The starting design was a 70-residue helical minibinder directed against a DUF1801 domain-containing protein from Boseongicola sp.

Target sequence: MVKYTAETPQAYLSELDEDWRKERLLAIRAIIQDTVPELSEGIAYGMLGFERDGSVFCHLNAQRAFVGLYLGDVARLDPDGELTSDLNVGKGCIRVRKSDDLDVLRTLIELKADLPDDTGGC

Starting binder: SNVTKLKTLRAKARKLGEYDLASLISIFLGSAREIANGEIVGKNAREVKAEIEAYIAVWTEIIARKAAAQ

The binder met the target mainly through its second and third helices. Helix 2 laid Leu24, Ile27 and Phe28 around target Tyr70, while its Ser31 and Glu34 reached target Arg95. Helix 3 ran past target Ala65, Gln63 and Tyr4, and both helices touched target Tyr45. All structures and binding outcomes here were predicted by computation, not measured.

## Step 1: Leu24Trp

Leu24, in helix 2, nestled among target Tyr45, Met47, His59 and Tyr70. Its replacement by tryptophan was disfavored by the calculation. The indole kept those neighbors and added a hydrogen bond to target His59, but binder Glu18 and Ile62 lost contact with target Tyr45. The larger ring probably disturbed the surrounding fit.

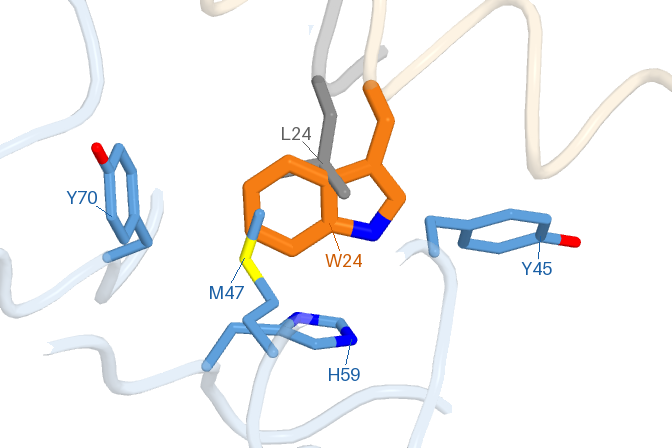
Leu24Trp, with the old side chain in gray, the new one in orange, and target Tyr45, Met47, His59 and Tyr70 in blue. Dashes in these pictures mark polar contacts in a single prediction; the text follows the consensus of the predictions, so the two can differ.

## Step 2: Ile27Gln + Val58Leu

Ile27 lay against target Tyr70, Lys91, Gly92 and Cys93, and Val58, in helix 3, against target Tyr4. The pair left predicted affinity about the same and was not kept. Gln27 still touched target Tyr70 and hydrogen-bonded to the backbone of target Gly72, while Leu58 made only glancing contact. The new bond may have offset the lost packing.

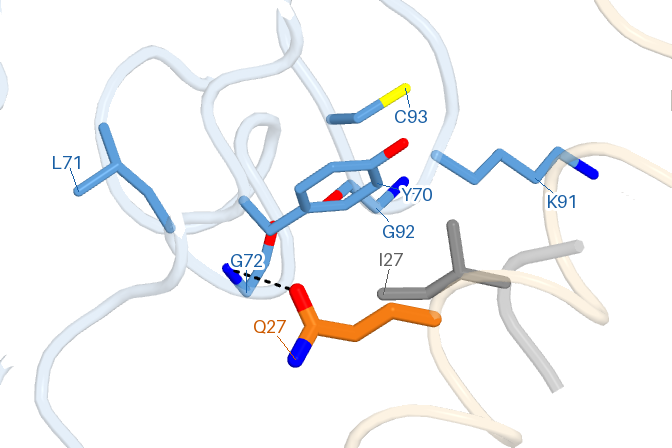
Ile27Gln with target Tyr70, Gly72, Lys91, Gly92 and Cys93.

## Step 3: Ala50Gly

Ala50, in helix 3, had no persistent partner on the target. The calculation was indifferent to glycine, and the starting design remained the parent sequence. Gly50 also stayed clear of the target, suggesting that the methyl group contributed little.

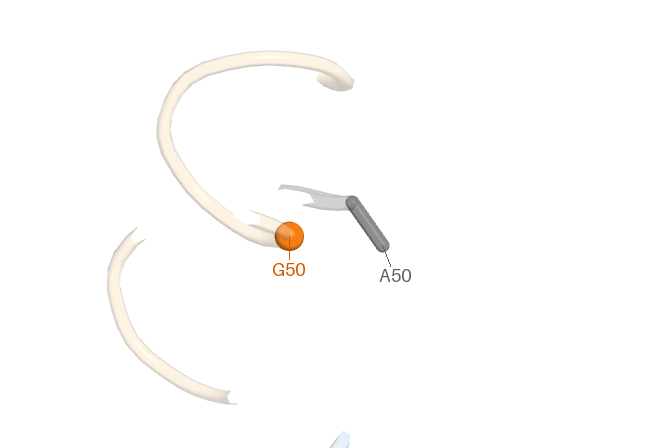
Ala50Gly, with no target residue near enough to be drawn.

## Step 4: Ala54Asp

Ala54, a turn further along helix 3, rested against target Tyr4. Aspartate produced a large predicted gain, and this variant became the parent sequence. Asp54 kept that contact, hydrogen-bonded to the same tyrosine and formed a salt bridge with target Arg64. Nearby, binder Glu51 switched its hydrogen bond from target Tyr4 to target Tyr70. Placing a carboxylate beside the positively charged arginine was the likely source of the gain.

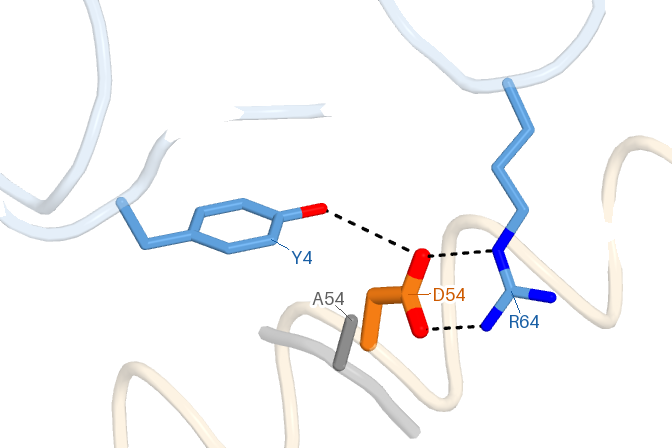
Ala54Asp with target Tyr4 and Arg64.

## Step 5: Asp20Tyr

Asp20, early in helix 2, touched target Tyr45 and Val56. Tyrosine was expected to reduce affinity sharply. Tyr20 retained both contacts and also reached target Ser55, so the contacts did not explain the result. The added bulk or the missing negative charge may have been responsible.

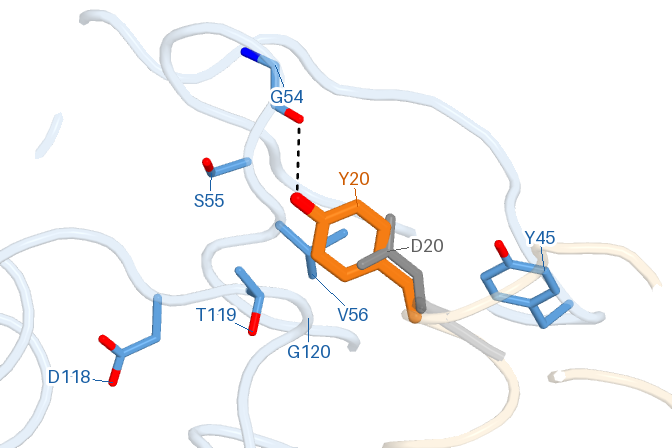
Asp20Tyr with target Tyr45, Ser55 and Val56.

## Step 6: Phe28Tyr + Lys66Tyr

Phe28 leaned on target Tyr70, whereas Lys66, late in helix 3, only grazed target Tyr45. Together the mutations gave a large predicted loss. Tyr28 hydrogen-bonded to target Asn61 and Tyr70, Tyr66 stayed peripheral, and binder Glu51 lost its own bond to target Tyr70. The new hydroxyl at position 28 may have upset the local polar network, although neither mutation was tested alone.

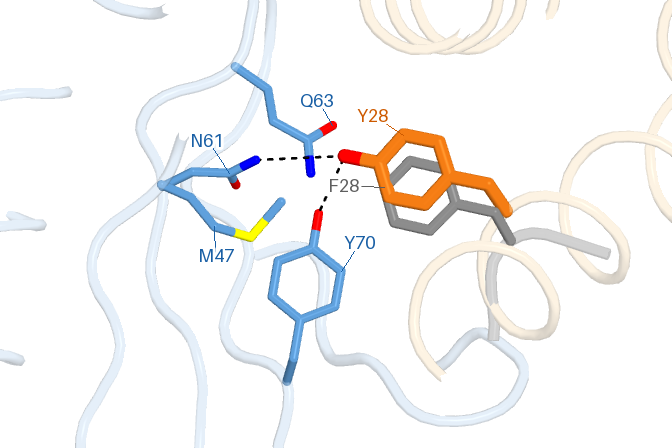
Phe28Tyr with target Met47, Asn61, Gln63 and Tyr70.

## Step 7: Leu21Phe + Asp54Ser

Leu21, in helix 2, contacted target Tyr45, and Asp54 linked target Tyr4 and Arg64. The calculation strongly disfavored this combination. Phe21 kept the contact that leucine had made, but Ser54 merely touched target Tyr4, with neither hydrogen bond nor salt bridge. In light of step 4, removal of the carboxylate was the likelier cause, though phenylalanine may have contributed.

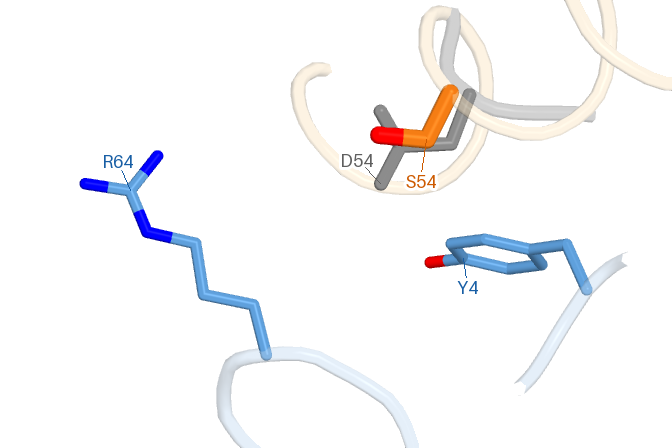
Asp54Ser with target Tyr4 and Arg64.

## Step 8: Ile27Met + Glu51Ala

Ile27 now met target Tyr70, Gly92 and Cys93. Glu51, in helix 3, lay along target Gln63 and Phe66 and hydrogen-bonded to target Tyr70. Mutating both brought no appreciable predicted change, and the parent sequence stood. Met27 occupied much the same patch as isoleucine, and Ala51 preserved the packing without the hydrogen bond. That bond appeared dispensable, unless methionine compensated for it.

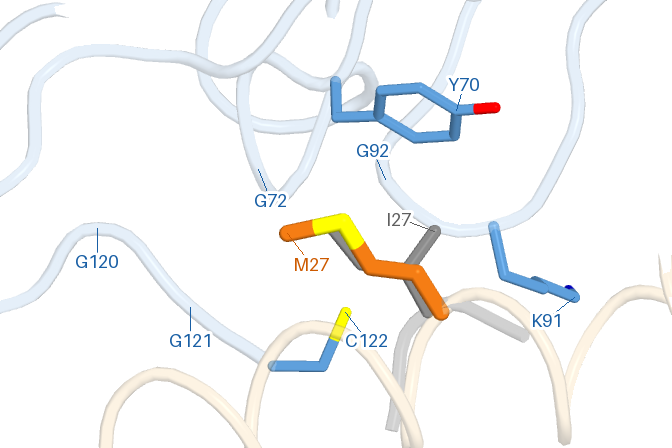
Ile27Met with target Tyr70, Lys91 and Gly92.

## Step 9: Glu18Tyr + Leu21Gly

Glu18, in the loop before helix 2, hydrogen-bonded to target Tyr45, which Leu21 also touched. The double mutation was neutral in the calculation and was set aside. Tyr18 settled against the target tyrosine, and the backbone of Gly21 hydrogen-bonded to it. One way of holding this residue had apparently substituted for another.

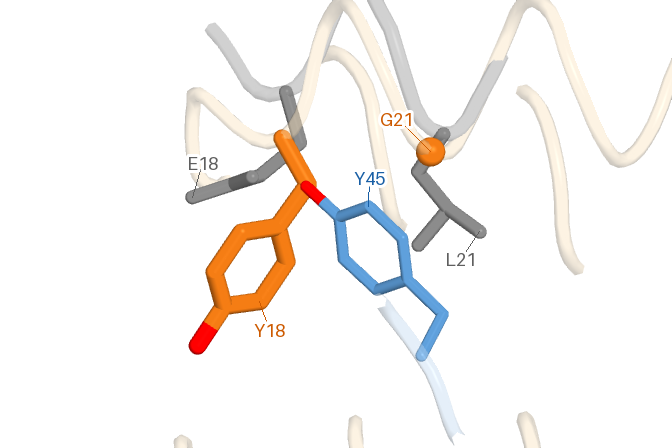
Glu18Tyr + Leu21Gly with target Tyr45.

## Step 10: Glu51Leu

Glu51, bonded to target Tyr70 and flanked by target Gln63 and Phe66, was next mutated alone. The result was a predicted loss. Leu51 kept the flanking contacts but could not form the hydrogen bond. Alanine had also lacked that bond in step 8 without a net penalty, so the trouble may have been a bulky, branched hydrocarbon in a partly polar site.

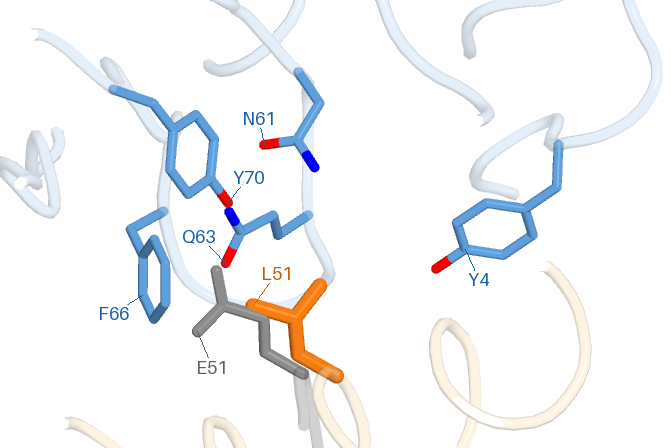
Glu51Leu with target Gln63, Phe66 and Tyr70.

## Step 11: Glu47Ile

Glu47, in helix 3, touched target Ala65 and formed a salt bridge with target Arg97. Isoleucine was expected to reduce affinity. Ile47 contacted target Ala65 and Phe66 but gave up the salt bridge, and binder Glu51 lost its hold on target Phe66 and Tyr70. The added nonpolar contact presumably did not repay these losses.

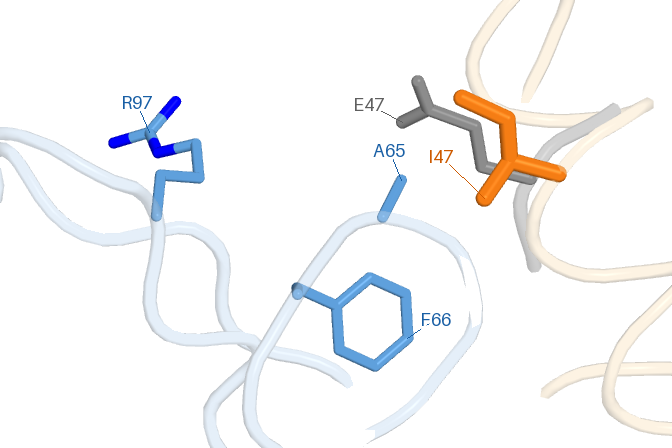
Glu47Ile with target Ala65, Phe66 and Arg97.

## Step 12: Ser23Glu + Tyr55Gln

Ser23, in helix 2, made no lasting contact with the target. Tyr55, in helix 3, pressed against target Tyr4, Gly46 and Met47, with hydrogen bonds to the target's Gly46 backbone and Asn61. The pair was strongly favored by the calculation and joined Asp54 in the parent sequence.

Glu23 only brushed target Gly121. Gln55 remained against target Met47 and hydrogen-bonded to both Asn61 and Gln63 of the target. Its flexible amide, able to donate and accept hydrogen bonds, plausibly suited these polar neighbors better than a ring did, but this step could not apportion the credit.

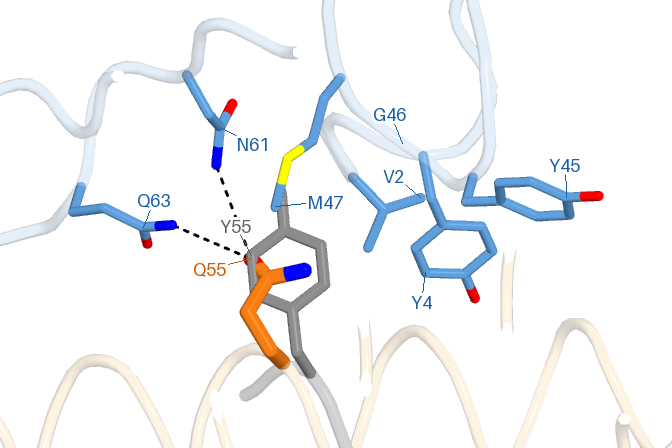
Tyr55Gln with target Tyr4, Gly46, Met47, Asn61 and Gln63.

## Step 13: Gln55Leu

Gln55, which touched target Met47 and bridged target Asn61 and Gln63, was changed to leucine. A large predicted loss followed. Leu55 lay against target Tyr4 and Met47 but formed neither hydrogen bond. Since the side chains are similar in size, the comparison suggested that polarity mattered here more than filling space.

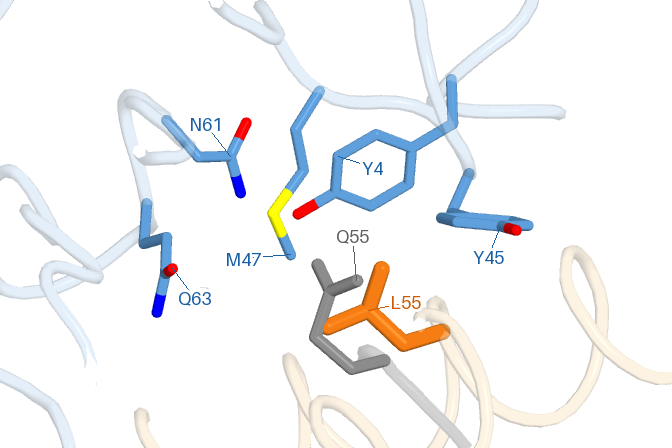
Gln55Leu with target Tyr4, Met47, Asn61 and Gln63.

## Step 14: Ile27His

Histidine replaced Ile27, which sat on target Tyr70, Gly92 and Cys93. Predicted affinity hardly moved, and isoleucine was retained. His27 touched only target Lys91 and Gly92, and the salt bridge to target Arg95 passed from binder Glu34 to binder Glu51. Together with steps 2 and 8, this pointed to a permissive position.

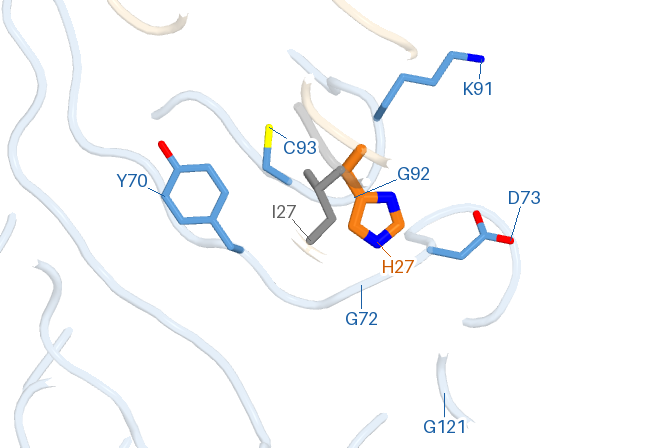
Ile27His with target Tyr70, Lys91, Gly92 and Cys93.

## Step 15: Leu24Phe + Glu34Gln

Leu24 occupied the site formed by target Tyr45, Met47, His59 and Tyr70, and Glu34 paired with target Arg95. These mutations were expected to reduce affinity greatly. Phe24 had the same neighbors as leucine, but Gln34 no longer engaged the target. As with tryptophan in step 1, binder Glu18 lost target Tyr45 and binder Ile27 lost target Cys93. Crowding by the ring, loss of the charge, or both could have been responsible.

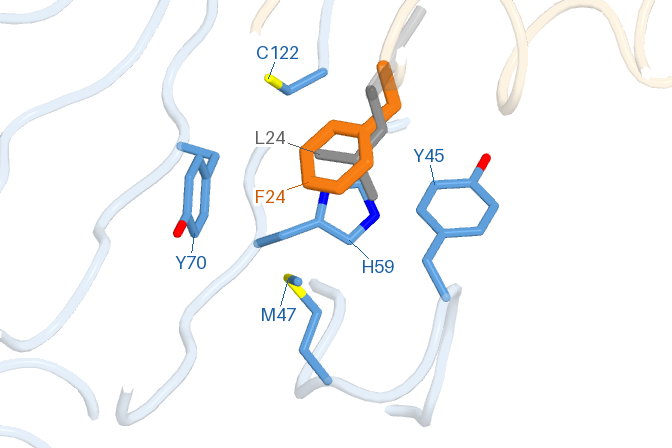
Leu24Phe with target Tyr45, Met47, His59 and Tyr70.

## Step 16: Val48Ile

Val48, in helix 3, rested on target Arg95. The calculation neither favored nor disfavored isoleucine, so valine stayed. Ile48 made the same contact, while binder Glu34 lost its salt bridge to that arginine. The absence of a penalty hinted that this bridge was not essential, making phenylalanine the stronger suspect in step 15.

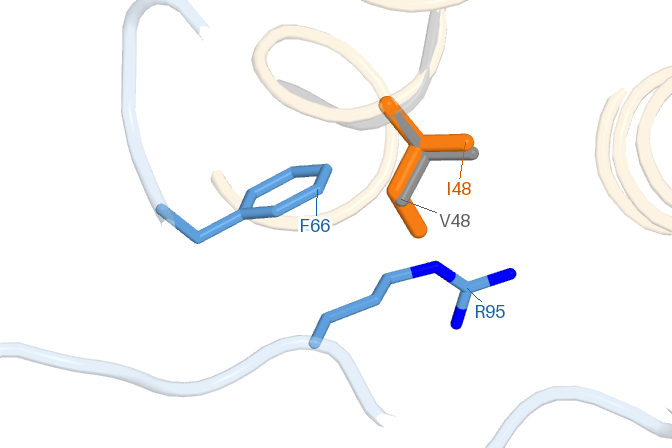
Val48Ile with target Phe66 and Arg95.

## Step 17: Ala50Gly + Gln55Tyr

Ala50 lay just within reach of target Arg64, and Gln55 engaged target Met47, Asn61 and Gln63. The combination gave a predicted loss. The Gly50 backbone hydrogen-bonded to target Arg64, and Tyr55 bonded to the target's Gly46 backbone and Asn61 but only touched its Gln63. Because Ala50Gly had been neutral in an earlier parent sequence, the return to tyrosine was the probable cause. This supported a role for Gln55 in step 12 without excluding one for Glu23.

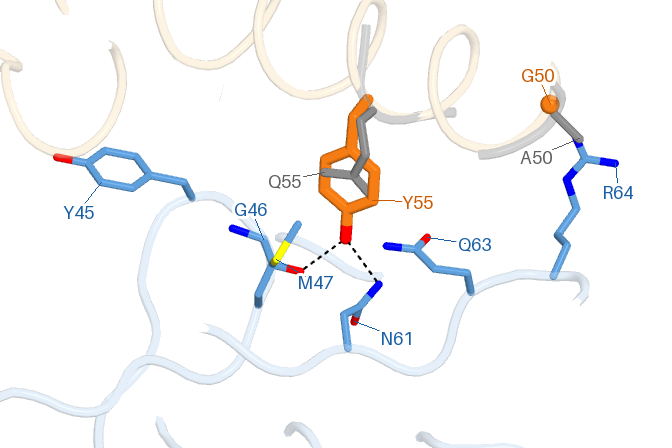
Ala50Gly + Gln55Tyr with target Gly46, Met47, Asn61, Gln63 and Arg64.

## Step 18: Leu21Met

Leu21, lying against target Tyr45, was exchanged for methionine. The prediction was essentially unchanged, and the mutation was not adopted. Met21 touched the same ring, which seemed to accept either nonpolar side chain.

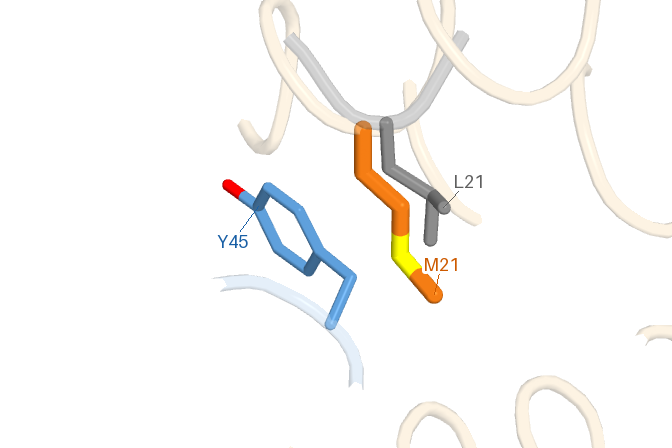
Leu21Met with target Tyr45.

## The resulting design

The best design was the parent sequence established in step 12. It carried Ser23Glu + Ala54Asp + Tyr55Gln and showed a large predicted gain over the start, with a confidently modelled interface.

Final binder: SNVTKLKTLRAKARKLGEYDLAELISIFLGSAREIANGEIVGKNAREVKAEIEDQIAVWTEIIARKAAAQ

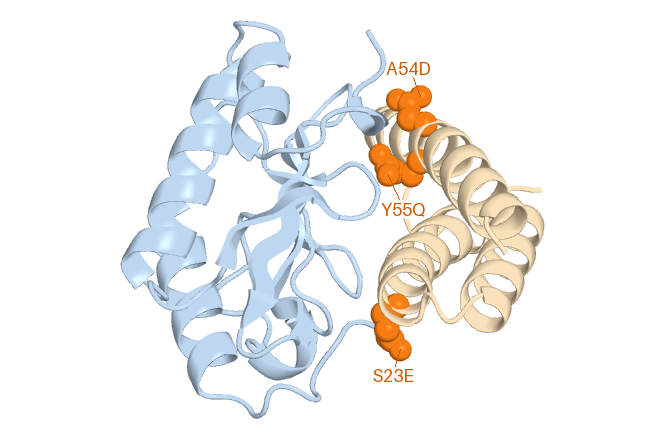
The final complex, with the target in pale blue, the binder in pale orange, and the side chains that differ from the start as orange spheres.

## What the target wants from a binder

The predictions favored well-matched polar groups on helix 3: a carboxylate at position 54 facing target Arg64, and glutamine at position 55 bridging target Asn61 and Gln63. On helix 2, they favored keeping leucine at position 24 among target Tyr45, Met47, His59 and Tyr70, aspartate at position 20, and probably phenylalanine at position 28. Binder Trp59 and Ile62 also held target Tyr45, and binder Ser31 bonded to target Arg95, but their importance was untested, as was that of binder Glu23 alone.

Binder position 27 accepted varied side chains, and positions 21, 48 and 50 tolerated modest changes without predicted benefit. The calculation argued against aromatic residues at positions 20 and 24, and against branched nonpolar replacements for Glu47, Glu51 or Gln55. An added hydrogen bond was not enough in itself, since variants containing Trp24 or Tyr28 formed new ones and still lost predicted affinity. The favored designs placed compact polar side chains beside complementary target groups while preserving the nonpolar packing of helix 2.